Reshaping a nanobody against a NigD-like protein

The surface our binder covers is mostly beta strand, with aromatic and aliphatic side chains set among threonines and arginines. It belongs to a NigD-like C-terminal beta sandwich domain-containing protein from Prevotellaceae. All the structures and binding effects discussed here are computed, and none has been measured.

Target sequence: MPILPSTSCVRSRRLWLAGLLAATLAACTTDTYQSGDGRYSYLRADFGLVHTADSVRADWLLTDGGDSVRFASPVRVGWAAKADTFYRALVYYDSQARTVFSATPVVVAEPLPKKTAGSLPDDPLTIESLWVGGGFLNIGFALKTGRAEGLDARQQLGLVLDTVTVSADGHRYVTLLLTHAQNGVPQYYTTRGYMSMPVDKGLRACTVRLSANTYAGRKTYTVEL

Starting nanobody, 120 residues: QVQLQESGGGLVQPGGSLRLSCAASGSIDNLLFTGWYRQDPGKGRELVALITYDGNTGYAGSVKGRFTISRDNAKNTVYLEMSSLKPEDTAVYYCNAVVLEEEFMIAEFWGQGTQVTVSS

The predicted pose of the binder on its target:
Amino acid sequence: MPILPSTSCVRSRRLWLAGLLAATLAACTTDTYQSGDGRYSYLRADFGLVHTADSVRADWLLTDGGDSVRFASPVRVGWAAKADTFYRALVYYDSQARTVFSATPVVVAEPLPKKTAGSLPDDPLTIESLWVGGGFLNIGFALKTGRAEGLDARQQLGLVLDTVTVSADGHRYVTLLLTHAQNGVPQYYTTRGYMSMPVDKGLRACTVRLSANTYAGRKTYTVEL
Amino acid sequence: QVQLQESGGGLVQPGGSLRLSCAASGSIDNLLFTGWYRQDPGKGRELVALITYDGNTGYAGSVKGRFTISRDNAKNTVYLEMSSLKPEDTAVYYCNAVVLEEEFMIAEFWGQGTQVTVSS
């Protein structure tokens, strides 16, 4: 039996995407009961790289699926400091009108070697999804968060390279740790995020094991790169 | 933190109309969008309509031309005007709000749902 509940992560991501992603609804909603044109059935959410035309405005998206989407008008991305470059993002948009509803950044993380990582906090979190796309290993997670008067604490996540092993047949196994420090932040409601780890040629054709402490104990999730 | 309360559901004949309301309380700083979803028993929630913080709207193809989403900022209330209702529109309708949190996280808030029944 696999150690990882990979199917539960995938199911959680699919349920989340079905509840949030207009893109999956575009195929399901286009023709069932409408009397007119299904224009708004092209609502999508895609991970990709947004291109900045200037320091705070994005003009097009390269989706993880390989589509190029030029926006009907530039989109303000105040979190993007540099012009004429790419940022990892999740974009909600109308694919026909090319109207962007939101573009939120996705953190790109390189794992630190365990030797240099220092402490390894293991406050619990939820892993909702783990997949390869767009040249990245992508992790969807949920945390509990909230505000309290007078508290200015921040939670921290870290990605750590634990081990690399090679089986007798030459296959590589890479173990990553996802670390979490709650740092006293209240746990009033659930918030969700994503991080992406670049997959270079040296990581192709390996098995990744992601280890994380969850609210149901420590779990390991497996994905093939 | 945001609380959402739906109202306006009920029983209506085919071809009829209903207006759903979603009243928001709490802080909605950094709102990305508010939307309406619907759910049949045993199925996932289906996006029906959304409205962004700056007023752009989107609709599922199955409701285009029959449903209209709008927002009254003074009342912190989002409306779904439903007309030309069909039996297939029968579902529990949920209001949803999505906000951007610190560290580029998102938080999603849901109402408790309001039943819409379209029957002849």
């Amino acid at each position: 039996m696999p150690i990882l509940p990979s199917t539960s992560c995938v199911r959680s991501r699919r349920l989340w995407l079905a509840g949030l992603l207009a893109a999956t609804l575009a195929a399901c909603t286009t023709d069932t009961y409408q009397s007119g044109d299904g224009r708004y059935s092209y609502l999508r959410a895609d991970f990709g790289l947004v291109h900045t035309a200037d320091s705070v405005r994005a003009d097009w998206l390269l989706t993880d699926g390989g589509d190029s989407v030029r926006f009907a008008s530039p989109v303000r991305v105040g979190w993007a400091a540099k012009a004429d470059t790419f940022y990892r993002a999740l974009v909600y948009y109308d694919s026909q009108a090319r109207t962007v509803f939101s573009a939120t950044p996705v953190v790109v993380a390189e794992p630190l070697p365990k030797k240099t990582a220092g402490s390894l906090p293991d406050d619990p979190l939820t892993i909702e999804s783990l997949w390869v796309g767009g040249g990245f290993l992508n992790i969807g997670f949920a945390l509990k968060t909230g505000r309290a008067e007078g508290l200015d604490a921040r939670q921290q996540l870290g990605l750590v390279l634990d081990t690399v092993t090679v089986s007798a047949d030459g296959h590589r196994y890479v173990t990553l740790l996802l670390t979490h420090a709650q740092n006293g932040v209240p746990q009033y409601y659930t918030t969700r995020g994503y991080m992406s780890m670049p997959v270079d040629k040296g990581l192709r054709a390996c098995t990744v094991r992601l280890s994380a402490n969850t609210y149901a104990g420590r779990k390991t999730y497996t994905v093939e790169l | 933190q945001v609380q959402l309360q739906e109202s306006g559901g009920g029983l209506v004949q085919p071809g009829g109309s209903l207006r759903l309301s979603c009243a928001a309380s709490g802080s909605i700083d950094n709102l990305l969008f508010t939307g309406w979803y619907r759910q049949d028993p045993g199925k996932g929630r289906e996006l029906v309509a959304l409205i962004t913080y700056d007023g752009n709207t989107g609709y599922a193809g199955s409701v285009k031309g029959r449903f209209t989403i709008s927002r009254d900022n003074a009342k912190n209330t989002v409306y779904l005007e439903m007309s030309s209702l069909k039996p297939e529109d029968t579902a529990v309708y949920y209001c949803n709000a999505v906000v951007l949190e610190e560290e580029f996280m998102i938080a999603e808030f849901w109402g408790q749902g309001t039943q819409v029944t379209v029957s002849s």

Numbering runs sequentially along each chain, not by an antibody scheme. At the start, binder Leu50, Thr52 and Asn56, in the CDR2 loop, gather around target Phe101. In the binder's CDR3 loop, Met105 lies against target Phe141 and Leu143, while binder Glu101, Ala107 and Phe109 meet target Tyr189. Each new design modifies the best nanobody so far, which we call the working design.

1. Q: What is the verdict on L50G with G58K? A: Detrimental to predicted binding, so we keep the starting design. Binder Leu50 rests against target Phe101, and binder Gly58 grazes target Leu43; with the changes, the nanobody cannot be placed reliably. Glycine gives up a hydrophobic side chain, while lysine adds bulk and charge beside a leucine. Either could be responsible.

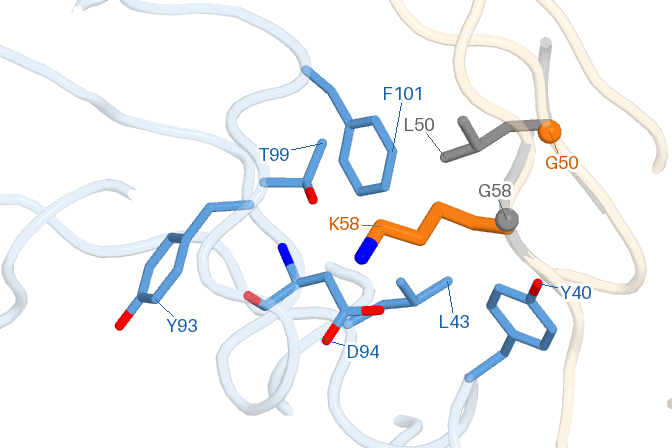
L50G and G58K laid onto the earlier pose, with old side chains gray, new ones orange, and target residues, including Leu43 and Phe101, blue. Each close-up shows one of several predicted models, with close polar atoms joined by dashes; some don't hold up in repeat predictions, and the text doesn't count them.

2. Q: Would one anticipate a drop in predicted binding from I106R with A107S? A: No, better binding is predicted, and both changes enter the working design. Binder Arg106 keeps isoleucine's backbone hydrogen bonds to target Thr191 and Arg192 and adds a bond to target Thr104. Binder Ser107 still meets target Tyr189, but also hydrogen-bonds to target Thr191 and the Thr190 backbone. The pose shifts, and binder Glu102 gains a salt bridge to target Arg154. Polar side chains seem to suit these threonines, though we cannot divide the credit.

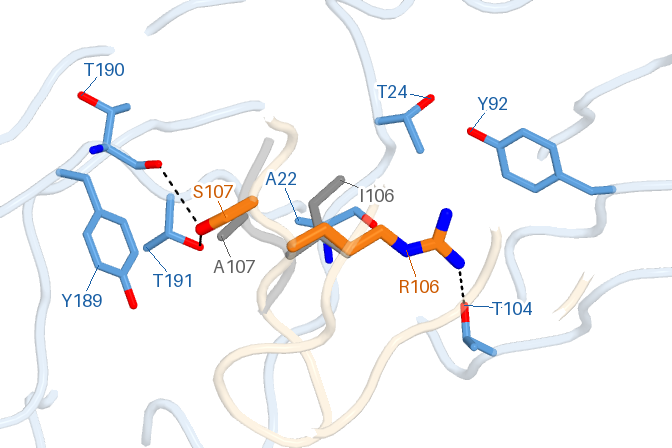
I106R and A107S with target Thr104, Tyr189, Thr190 and Thr191.

3. Q: Can you predict the consequence of Y59K with E101M for target engagement? A: Probably much weaker engagement. Binder Tyr59 only brushes target Leu43, whereas binder Glu101 lies against target Tyr189 and hydrogen-bonds to it. No dependable pose emerges afterward. Methionine is a poor hydrogen-bond acceptor, which makes it a suspect, but the lysine may contribute.

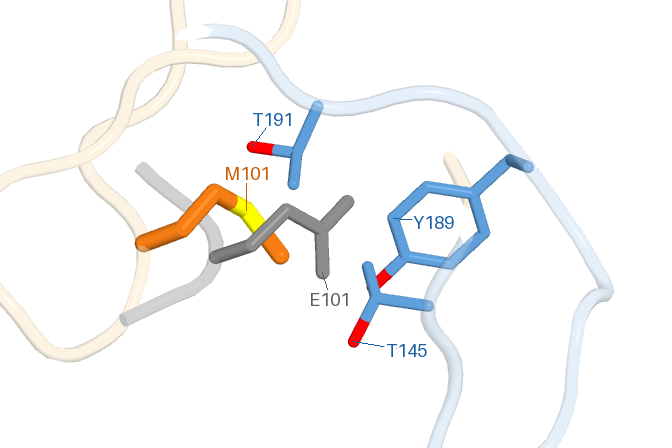
E101M with target Thr145, Tyr189 and Thr191.

4. Q: Which direction does predicted affinity move with R106L? A: Downward. Binder Arg106 bonds to target Thr104 through its side chain and to target Thr191 and Arg192 through its backbone. Leucine could in principle keep the backbone bonds, yet this design finds no convincing placement. Since nothing else changes, we can infer that arginine's long, polar side chain matters here.

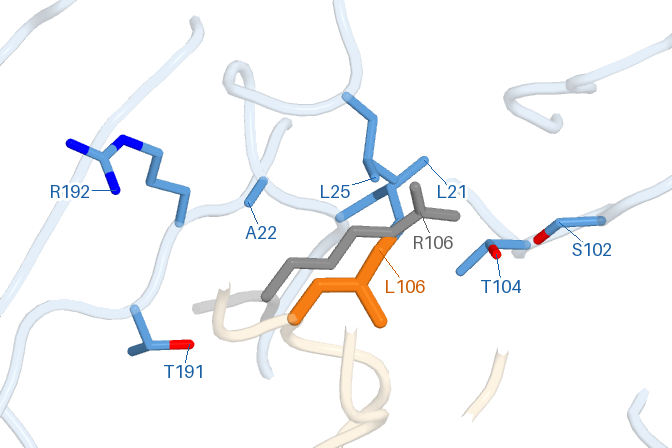
R106L with target Thr104, Thr191 and Arg192.

5. Q: Would L50Y with R106A make a stronger or a weaker candidate? A: Far weaker, the prediction suggests. Alanine cannot supply binder Arg106's hydrogen bond to target Thr104, and tyrosine may be too bulky where binder Leu50 meets target Phe101. The modelled complex is too uncertain to confirm either idea.

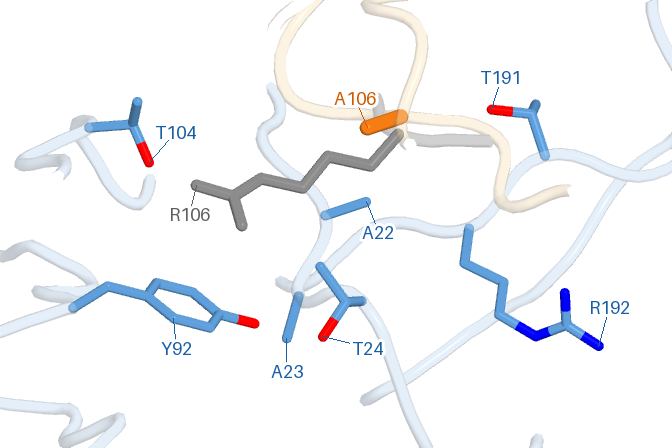
R106A laid onto the earlier pose, with target Tyr92, Thr104 and Arg192.

6. Q: What would you expect from E103D with R106N? A: Much weaker binding is predicted. Binder Glu103 makes only glancing contact with target Ala18, so suspicion falls on the loss of the well-connected binder Arg106. Asparagine is polar but lacks arginine's reach and charge. With both side chains shortened and no trustworthy pose, that remains a guess.

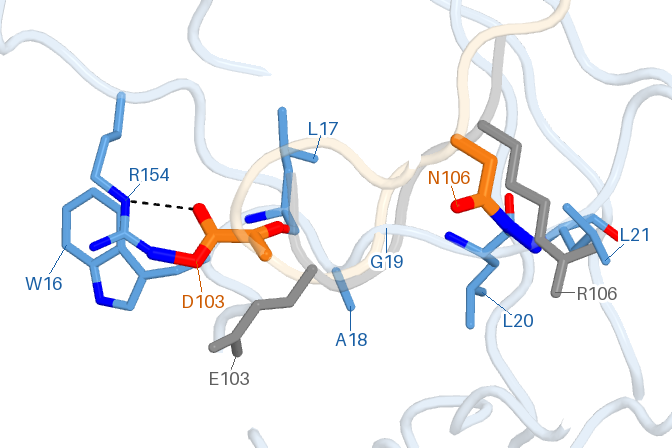
E103D and R106N with target Ala18, Leu21 and Arg154.

7. Q: Your verdict on Y59H with V98P? A: Strongly detrimental, by prediction. Binder Tyr59 hardly reaches target Leu43, binder Val98 has no lasting target contact, and the new design has no clear pose, so contacts do not explain this. Proline restricts the backbone and might distort the base of CDR3, though histidine is not cleared.

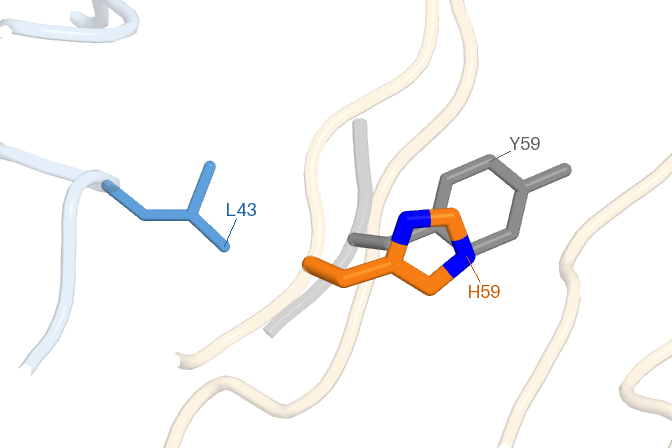
Y59H with target Leu43.

8. Q: Would V98A be expected to bind less well than the working design? A: Yes, weaker binding is predicted. Neither valine nor alanine touches the target consistently here, but the pose moves: binder Phe33 loses its contact with target Tyr92, while binder Arg106 gains a hydrogen bond to that tyrosine. Perhaps bulk at binder position 98 supports the neighbouring loops.

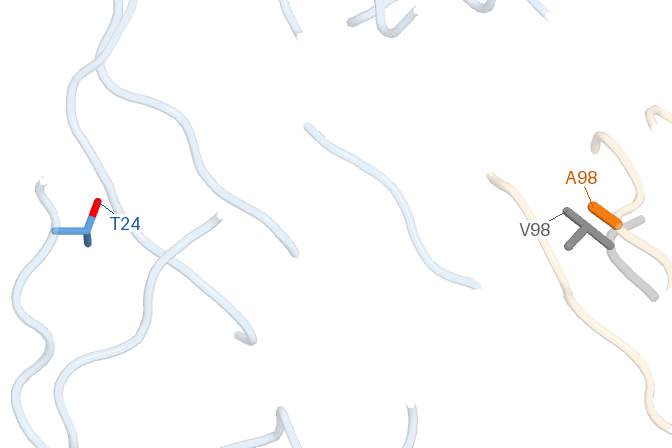
V98A with target Thr24.

9. Q: What consequence do you predict for target engagement with E101D? A: Probably far weaker engagement. Aspartate keeps the charge of binder Glu101 but is one carbon shorter, and the nanobody no longer settles into a credible pose. Glutamate's hydrogen bond and packing with target Tyr189 apparently depend on reach, so even a conservative change can be costly.

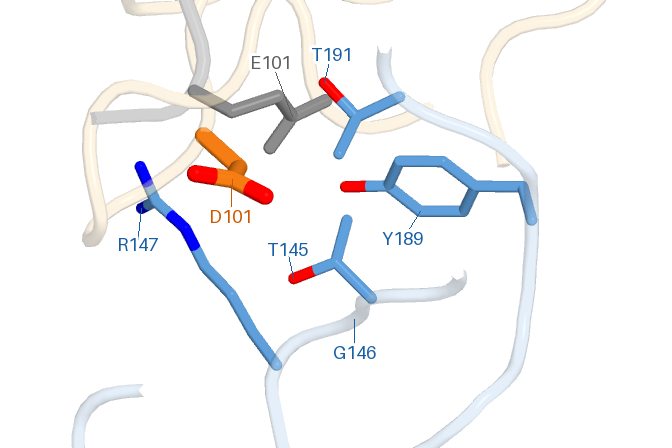
E101D laid onto the earlier pose, with target Arg147, Tyr189 and Thr191.

10. Q: Which way does computed affinity move with F33W and E103I? A: Sharply downward. Binder Phe33, in CDR1, sits against target Tyr92, and binder Glu103 skims target Ala18. Tryptophan might crowd the aromatic contact, and isoleucine replaces a charge with a hydrophobic group. The resulting placement is too doubtful to tell us which matters.

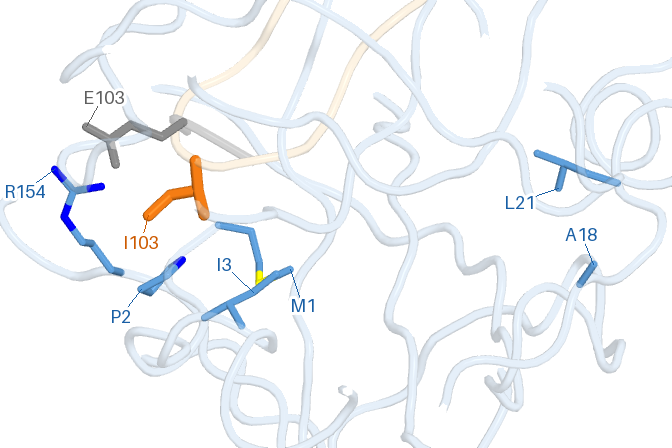
E103I with target Ala18, Leu21 and Arg154.

11. Q: Would V99I with F104Y be a stronger or a weaker candidate? A: Stronger, it seems from the prediction, and both changes join the working design. Binder position 99 has no stable target contact before or after. Binder Phe104 meets target Ala18 and Pro105; tyrosine, in a shifted pose, meets target Trp79, Thr104 and Pro105. A ring with a polar tip may suit that mixed patch, though isoleucine could help indirectly. Binder Arg106 also gains a hydrogen bond to target Tyr92, but V98A shows that this bond guarantees no improvement.

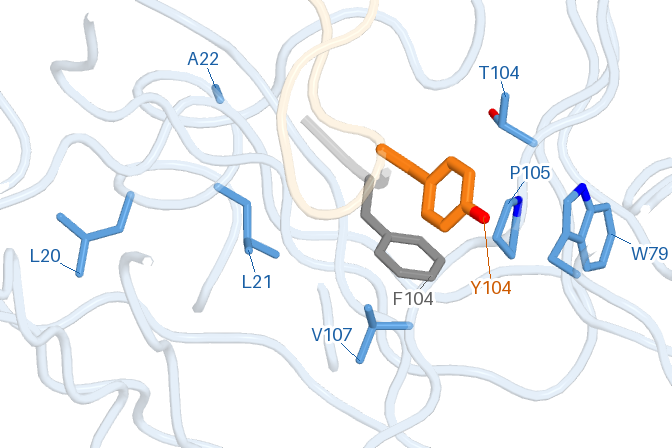
F104Y with target Trp79, Thr104 and Pro105.

12. Q: What would you expect if we applied G58E with R106M? A: This design is predicted to bind much more weakly. Binder Arg106 now lies along target Tyr92 and hydrogen-bonds to it; methionine offers length but no side-chain donor. Glutamate, replacing binder Gly58, brings charge near hydrophobic target Leu43 and Phe101. Both are plausible costs, with no reliable pose to separate them.

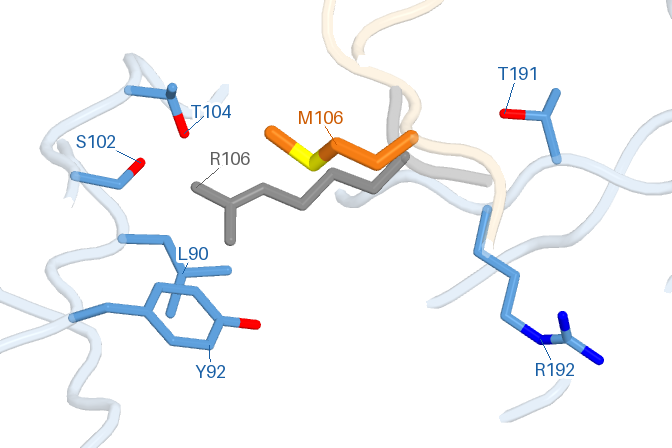
R106M laid onto the earlier pose, with target Tyr92, Thr191 and Arg192.

13. Q: And the verdict on G58V with Y104I? A: Predicted to be detrimental. Binder Val58 packs against target Leu43 and Phe101, which glycine scarcely reaches. Binder Ile104 keeps target Pro105 but trades target Trp79 and Thr104 for Val107. As the pose shifts, binder Phe33 moves from target Tyr92 to Ser102, binder Met105 leaves target Gly193, and binder Ser27 bonds to target Arg147. The lost aromatic contacts may outweigh the gains.

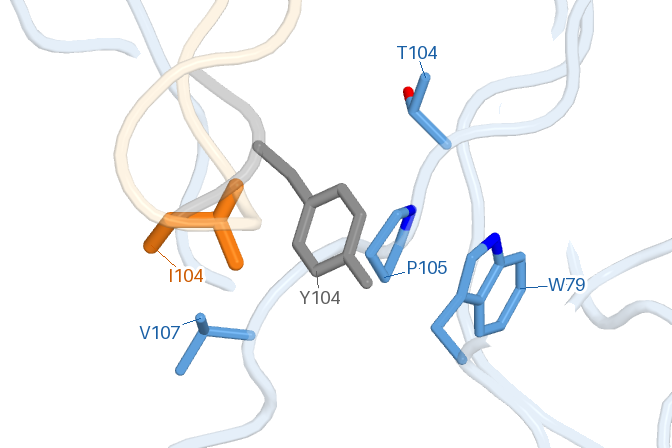
Y104I with target Trp79, Thr104, Pro105 and Val107.

14. Q: Would E102A with M105L be expected to bind less well than the working design? A: Yes, poorer binding is predicted. Alanine loosens binder Glu102's contact with target Arg154. Binder Leu105 retains target Phe141, Leu143 and Thr191 but misses Arg192 and Gly193, which methionine reaches. The pose also moves, taking binder Tyr104 from target Trp79 to Val107. Methionine's longer, unbranched chain may fit better, although neither change is tried alone.

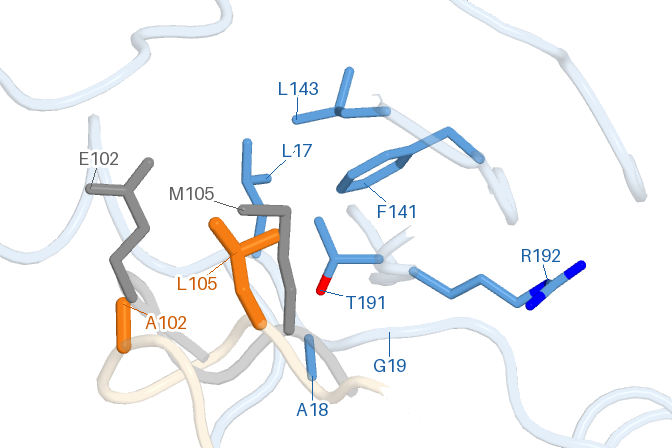
E102A and M105L with target Phe141, Leu143, Thr191 and Arg192.

15. Q: What do you predict V98L does to target engagement? A: Probably much stronger engagement, and the working design takes it on. Where binder Val98 makes no persistent contact, leucine reaches target Tyr92. A salt bridge between binder Asp29 and target Arg147 disappears, apparently an affordable loss. With alanine worse than valine and leucine better, we can infer that this position rewards hydrophobic reach.

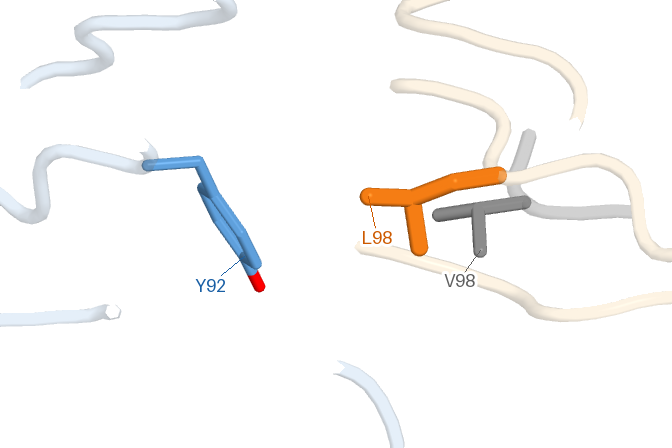
V98L with target Tyr92.

16. Q: Which direction does modelled affinity move with N56I and E102S? A: Essentially nowhere, so the working design stays. Binder Asn56 grazes target Val100, whereas isoleucine rests on target Phe101. Serine drops binder Glu102's faint contact with target Arg154. Binder Glu103 exchanges its salt bridge to that arginine for packing against target Trp79 and Pro105, and binder Tyr104 picks up target Val106. The gains and losses may simply cancel.

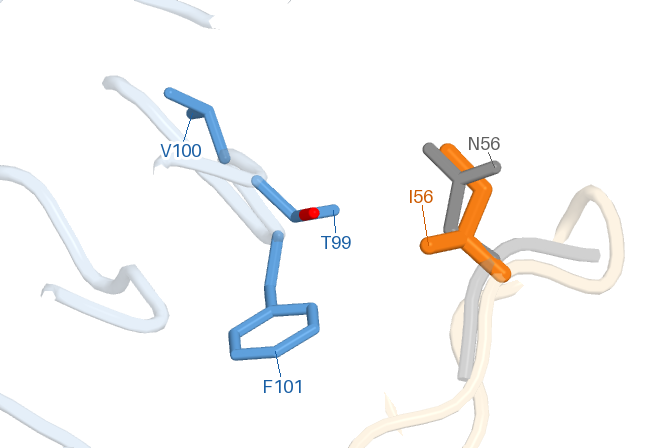
N56I with target Thr99, Val100 and Phe101.

The best overall is design 15, which carries V98L, V99I, F104Y, I106R and A107S. It is predicted to bind far better than the start, with a confidently modelled interface.

Final sequence: QVQLQESGGGLVQPGGSLRLSCAASGSIDNLLFTGWYRQDPGKGRELVALITYDGNTGYAGSVKGRFTISRDNAKNTVYLEMSSLKPEDTAVYYCNALILEEEYMRSEFWGQGTQVTVSS

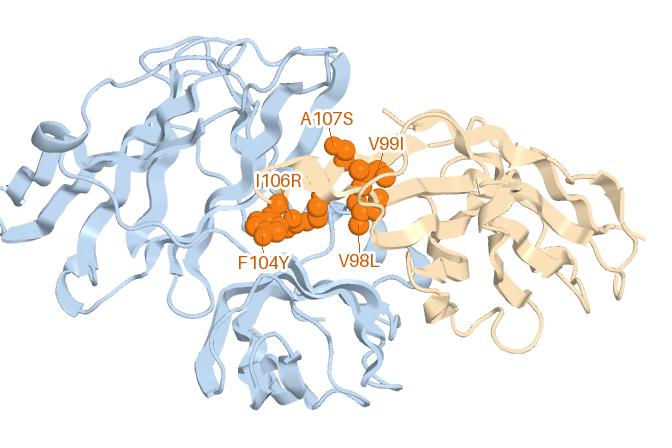
The whole final complex, with the target pale blue, the binder pale orange, and side chains that differ from the start as orange spheres.

So what does this target want? The predictions favor a CDR3 that hydrogen-bonds along the target strand from Tyr189 to Gly193. On the binder, that means a full-length Glu101 for target Tyr189, a flexible Met105 for target Phe141 and Leu143, and Arg106 followed by a small, polar Ser107. Every design that replaces the arginine fares worse, although only its backbone bonds persist in the final complex, leaving its side chain's role partly unexplained.

The predictions also favor covering the target's aromatic rings, with binder Leu98 and Phe33 on target Tyr92, and binder Leu50 and Thr52 on target Phe101. Binder Tyr104, which arrives together with Ile99, supplies a ring against target Pro105, and binder Glu103 offers an acid to target Arg154.

In the binder, they argue most directly against shortening position 98 or 101 and against leucine at 106. Proline at 98, glycine or tyrosine at 50, a side chain at 58, isoleucine at 104 and leucine at 105 also call for caution, though each is seen only alongside another change.